# Mutating a nanobody against a GntR family regulator

The target is a GntR family transcriptional regulator from Bacillota, possibly one domain of it.

Target sequence: MIIKIDSISQIPIYLQLRNEIVRGLGLGLLERGEELPAIRKIADELNINPMTVQKTFNILKAEGFIEIDRRSGARIYRDGNLKDKNFIESLRNQVIEAKARGYSFDDILKVLEEVRDV

Starting nanobody, numbered sequentially along the chain: EVQLVESGGGLVQAGDSLRLSCTASGRIDSFKAVAWFRQAPGKEREFVSVIRIRFGAADYADSVRGRFSISADSAKNTVYLQMNSLKPEDTAVYYCAVSVSGSGLLLYVPGSYDHWGQGTQVTVSS

All structures and outcomes here are computational predictions of the interface, not measurements.

## The CDR2 and CDR3 loops

Q: The binder's Ala57, in CDR2, touches target Gly28. In CDR3, Ser103 rests against target Pro37, and the Gly104 backbone hydrogen-bonds to target Glu34. Following A57M+S103W+G104V, how does predicted binding compare with the start?

A: It is far worse, and the mutant cannot be placed reliably on the target. Every mutation adds bulk, so crowding is plausible, but none can be blamed individually. The starting design remains the best design so far.

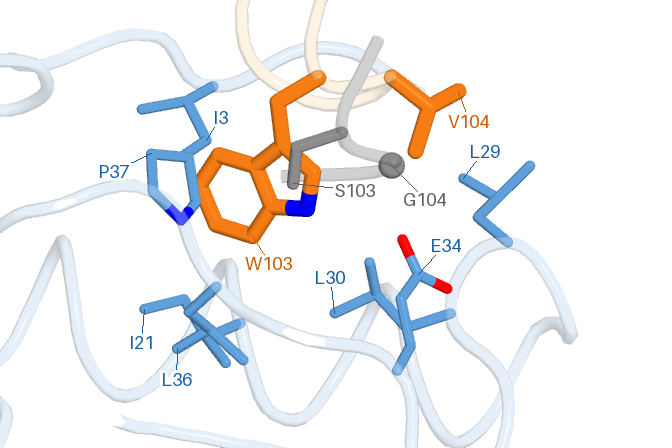
S103W and G104V near target Glu34, Leu36 and Pro37, with old side chains in gray, new ones in orange and target residues in blue. Only one of the repeated predictions is pictured each time, with dashes for its possible hydrogen bonds; some don't hold up in repeat predictions, and the text doesn't count them.

Q: Leu105 in CDR3 nestles against target Ile21, Pro37 and Ile42. If the best design so far acquired L105Y, which way would predicted binding move?

A: Far downward, most likely, so Leu105 stays. No dependable bound arrangement emerges. This hydrophobic patch probably suits a branched aliphatic side chain better than a larger ring tipped with a hydroxyl.

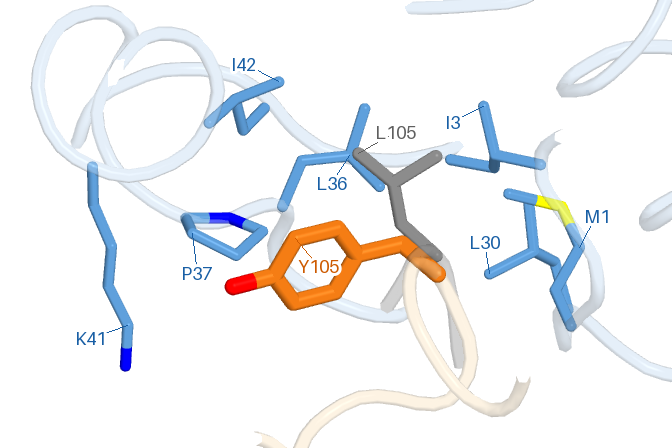
L105Y with target Leu30, Pro37 and Ile42.

Q: Back in CDR2, little Ala57 lies against target Gly28. Which direction does predicted binding move with A57W?

A: Downward, and the mutation is dropped. The tryptophan meets target Leu29 instead. Binder Asp59 loses its salt bridge to target Arg23 and its own contact with Leu29, although binder Ser103 gains a hydrogen bond to target Glu34. The large ring seems to disturb its neighbors.

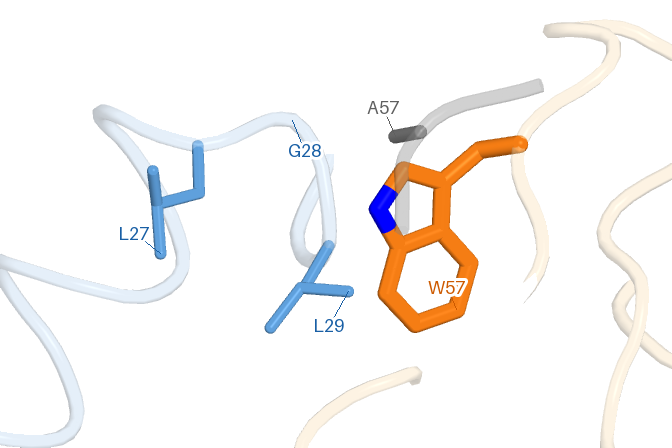
A57W beside target Leu27, Gly28 and Leu29.

Q: Leu106 in CDR3 leans on target Pro37 and Glu45. Following L106H, how does the mutant compare with the best design so far?

A: It is predicted to bind far worse, with no trustworthy placement on the target. Histidine is flatter and more polar, and may be unable to replace leucine's nonpolar contact with the proline ring. Leu106 is retained.

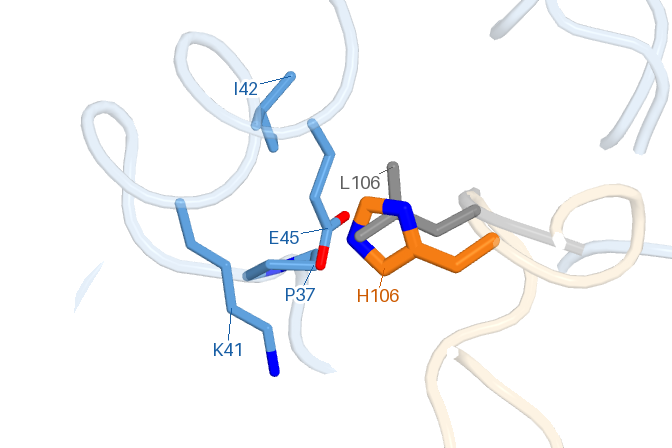
L106H with target Pro37, Lys41, Ile42 and Glu45.

Q: Binder Ala57 touches target Gly28, binder Leu106 covers target Pro37 and Glu45, and Gly111 in CDR3 only grazes that glutamate. Suppose the best design so far acquires A57S+L106A+G111D: where would predicted binding go?

A: Steeply downward, most likely, and none of these is kept. The modelled complex is too uncertain to show contacts. Alanine may leave a gap and aspartate may repel target Glu45, but the effects cannot be separated.

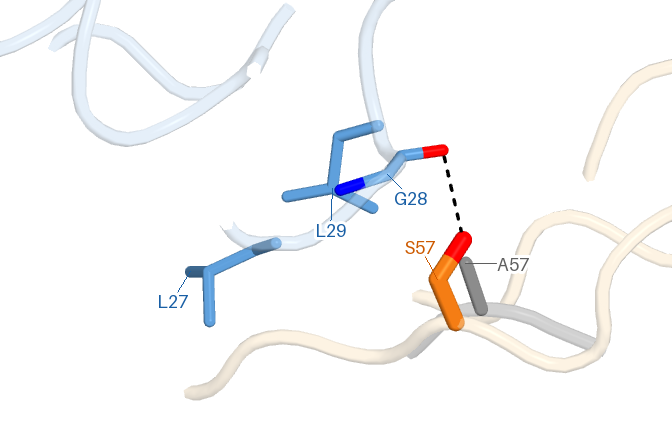
A57S next to target Leu27, Gly28 and Leu29.

## CDR3 around target Pro37

Q: The binder's Ser103 touches only Pro37, in a target loop. Which direction does predicted binding move with S103Y?

A: Upward, and this mutant becomes the best design so far. Tyr103 spreads across target Glu35, Leu36, Pro37 and Lys41, probably covering surface that serine cannot reach. Elsewhere, binder Asp62 gains a salt bridge to target Lys4, and binder Leu105 reaches target Ile3.

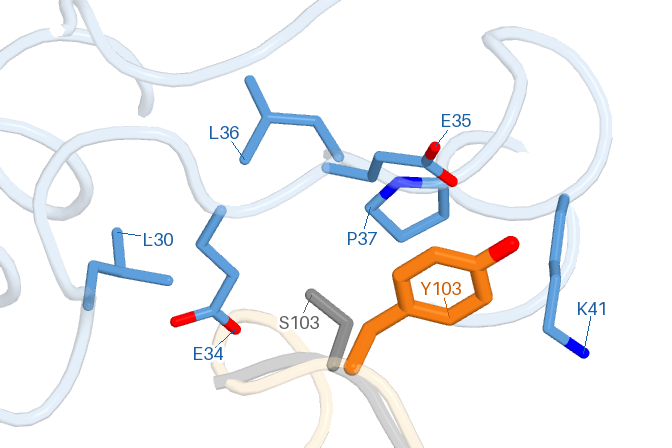
S103Y with target Glu35, Leu36, Pro37 and Lys41.

Q: Binder Tyr103 brings both a ring and a hydroxyl to target Glu35, Leu36, Pro37 and Lys41. Following Y103F, which removes the hydroxyl, how does the mutant compare with the best design so far?

A: It is predicted to bind comparably, so Tyr103 stays. Phenylalanine touches the same residues, suggesting that the ring does most of the work. Binder Tyr108 picks up target Met1, while the salt bridge to target Lys4 disappears.

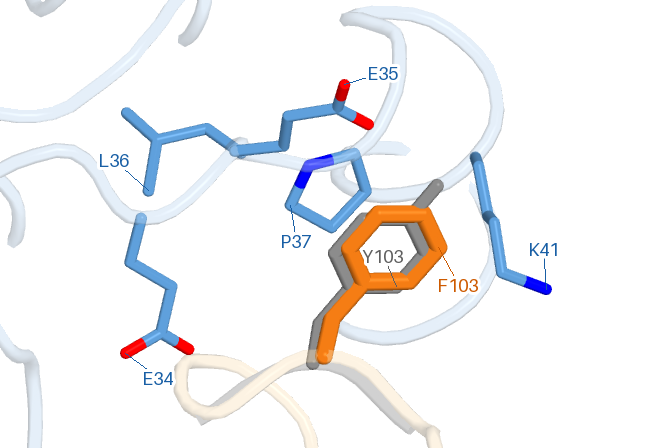
Y103F beside target Glu35, Leu36, Pro37 and Lys41.

Q: Suppose the best design so far instead acquires Y103N, trading the ring along that same target surface for a small amide. Which way would predicted binding move?

A: Downward, most likely, leaving tyrosine in place. Asn103 hydrogen-bonds to the backbone of target Glu35 and still touches Leu36 and Pro37, but no longer reaches Lys41. Broad coverage appears to be worth more here than the new hydrogen bond.

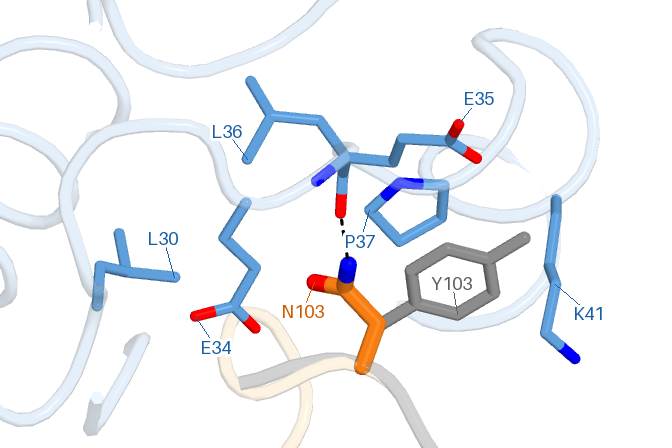
Y103N near target Glu35, Leu36, Pro37 and Lys41.

Q: Binder Leu106 now contacts target Pro37, Lys41 and Glu45. Which direction does predicted binding move with L106R?

A: Sharply downward, with no convincing bound position, so the mutation is discarded. Arginine could in principle pair with target Glu45, but it would also bring positive charge near Lys41. Together with the histidine and alanine mutants, this suggests that leucine's nonpolar bulk matters.

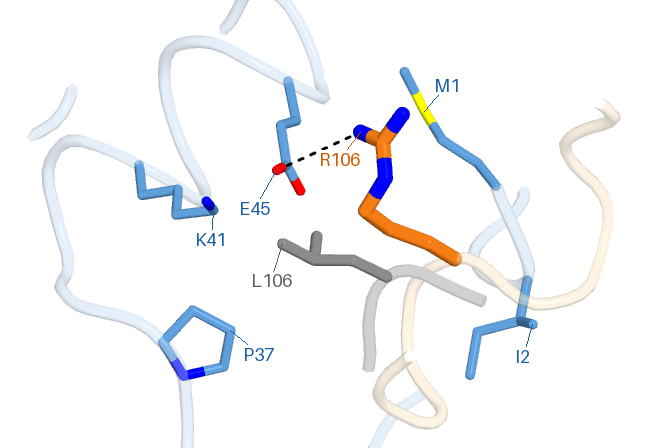
L106R with target Pro37, Lys41 and Glu45.

## CDR2 and the far end of CDR3

Q: Phe55 in CDR2 lies against target Glu31. Following F55N, how does the mutant compare with the best design so far?

A: It is predicted to bind better, and F55N is carried forward with S103Y. Asn55 hydrogen-bonds to target Glu31 and to the backbone of target Gly28. An amide probably suits this polar spot because it offers hydrogen bonds that a phenyl ring cannot.

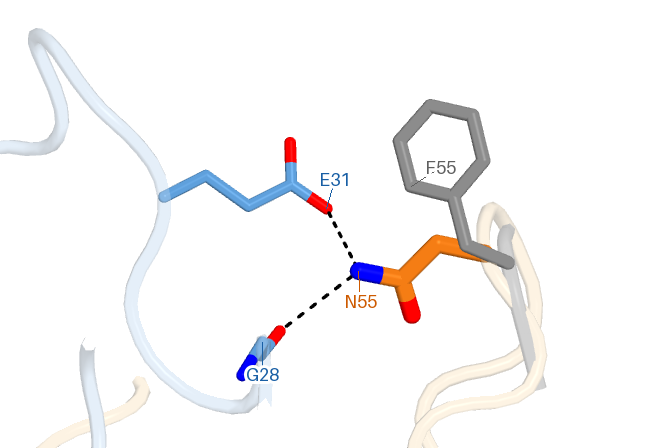
F55N with target Gly28 and Glu31.

Q: Binder Ala57 now touches target Gly28 and Leu29, while Gly111 and Ser112 in CDR3 make no lasting contact. If the best design so far acquired A57V+G111R+S112E, where would predicted binding go?

A: Upward, most likely, and all three mutations are kept. Arg111 forms a salt bridge with target Glu45, Glu112 forms one with target Lys41, and Val57 keeps alanine's partners. Binder Gly104 gains a backbone hydrogen bond with target Met1, while binder Asn55 and Asp59 lose their links to target Glu31 and Arg23, respectively. Matching the charges on the target helix is a plausible explanation, though no mutation is tested alone.

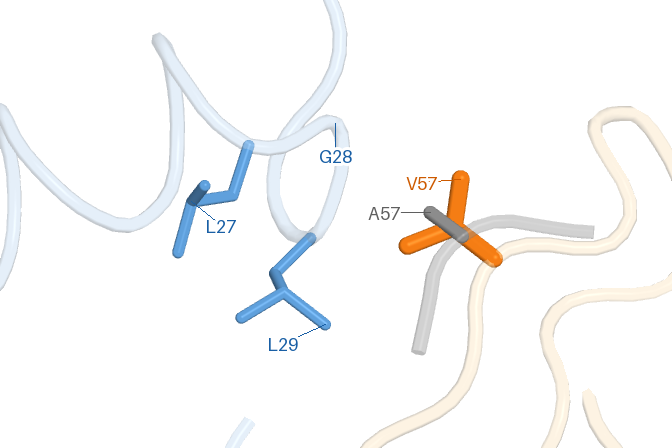
A57V beside target Leu27, Gly28 and Leu29.

Q: Binder Val57 touches target Gly28 and Leu29, binder Tyr103 covers the surface around target Pro37, and binder Glu112 pairs with target Lys41. Which direction does predicted binding move with V57A+Y103S+E112S?

A: Downward, so these reversions are set aside. Ala57 keeps the same partners, but Ser103 reaches only target Pro37 and Ser112 has no consistent partner. Binder Lys32 and Arg52 also lose salt bridges to target Glu34 and Glu31, respectively, although binder Asn55 and Asp59 recover their earlier links. Given the S103Y result, losing the ring probably contributes.

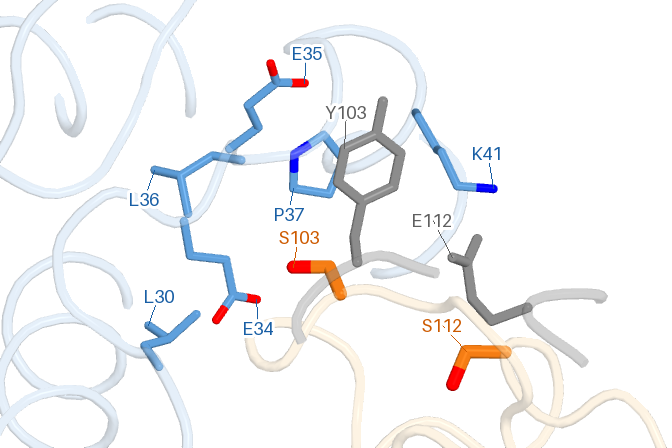
Y103S and E112S with target Glu35, Leu36, Pro37 and Lys41.

Q: Val109 in CDR3 sits against target Glu45. Following V109L, how does the mutant compare with the best design so far?

A: It is expected to bind comparably, and Val109 stays. Leucine touches the same glutamate, and binder Arg111 now rests against it too. The position seems to tolerate a slightly longer aliphatic side chain without profiting from it.

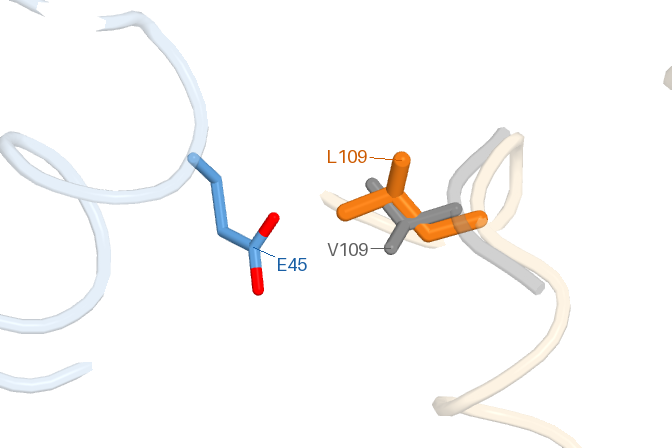
V109L next to target Glu45.

## The target's N-terminus and Leu29 loop

Q: Asp59 in CDR2 now hydrogen-bonds to the backbone of target Ile2 and touches target Leu29. If the best design so far acquired D59V, which way would predicted binding move?

A: Downward, most likely, so Asp59 remains. Valine contacts target Met1, Ile2 and Leu29, but its side chain cannot hydrogen-bond. The backbone bond between binder Gly104 and target Met1 also goes. These polar links may position the target's N-terminus in a way that nonpolar contact does not.

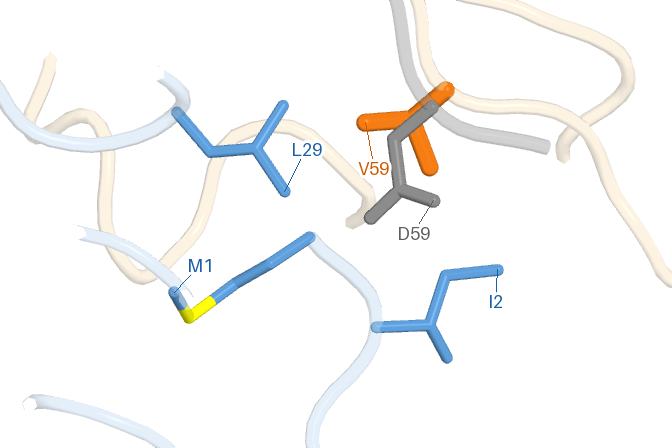
D59V with target Met1, Ile2 and Leu29.

Q: Arg52 in CDR2 forms salt bridges with target Glu31 and Glu34 and hydrogen-bonds to the target's Leu29 backbone. Binder Leu105 sits among target Met1, Ile3, Ile21, Leu30, Pro37 and Ile42, and binder Tyr108 lies on target Ile2 and Ile3. Which direction does predicted binding move with R52I+L105Y+Y108H?

A: Far downward, and none is adopted. Ile52 merely brushes target Leu29 and Glu31, without arginine's polar bonds. Tyr105 misses target Ile21, and His108 loses target Ile3 while hydrogen-bonding to the Met1 backbone. L105Y is damaging alone in the starting design and the lost salt bridges probably add to the cost, but their shares are unknown.

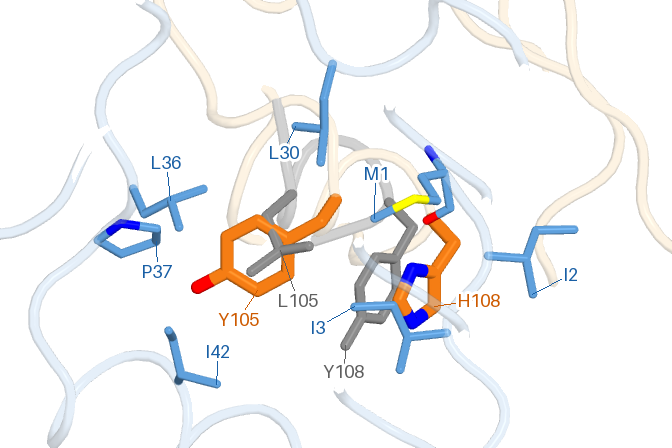
L105Y and Y108H with target Met1, Ile2, Ile3, Leu30, Pro37 and Ile42.

Q: Binder Arg52 pairs with target Glu31 and Glu34, binder Val57 touches target Gly28 and Leu29, and binder Tyr103 spans the surface around target Pro37. Following R52K+V57A+Y103S, how does the mutant compare with the best design so far?

A: It is predicted to bind worse and is not kept. Lys52 preserves the salt bridges and the backbone hydrogen bond, and Ala57 keeps valine's partners. Ser103, however, touches only target Pro37, and binder Asp59 trades its bond to target Ile2 for a salt bridge to target Arg23. The missing ring is again a likely contributor, so this says little about lysine alone.

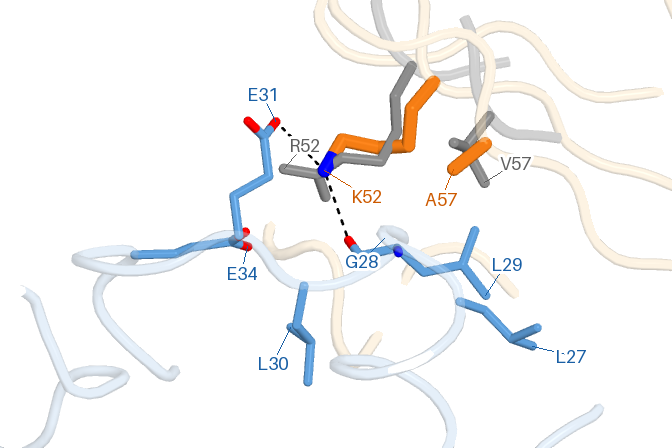
R52K and V57A with target Gly28, Leu29, Glu31 and Glu34.

## The whole interface

The best design overall carries F55N+A57V+S103Y+G111R+S112E. It is predicted to bind far better than the start, and its interface is modelled with confidence.

Final sequence: EVQLVESGGGLVQAGDSLRLSCTASGRIDSFKAVAWFRQAPGKEREFVSVIRIRNGVADYADSVRGRFSISADSAKNTVYLQMNSLKPEDTAVYYCAVSVSGYGLLLYVPREYDHWGQGTQVTVSS

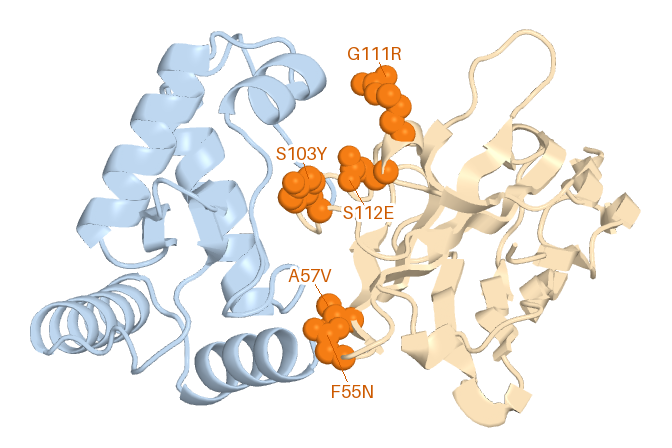
The final complex, with the target in pale blue, the binder in pale orange and side chains that differ from the start as orange spheres.

The predictions favor a hydrophobic center in CDR3: Leu105 in the patch around target Ile21 and Ile42, Leu106 against target Pro37, and an aromatic ring at 103, either tyrosine or phenylalanine, along the target's Pro37 loop. Nearby, binder Tyr108 covers target Ile2 and Ile3, and valine or leucine serves at 109.

Around that center, they favor matched polar partners. In CDR2, Arg52 meets target Glu31 and Glu34, while Asn55 and Asp59 hydrogen-bond to the target backbone. Binder Arg111 and Glu112 complement target Glu45 and Lys41, though their predicted benefit is seen only as a group with Val57.

The predictions argue against tyrosine at binder position 105, histidine or arginine at 106, tryptophan at 57, valine at 59 and small polar residues at 103. Added bulk appears useful where it covers more of the target, as at 103, whereas at 55 and 59 the favored side chains are those that can hydrogen-bond.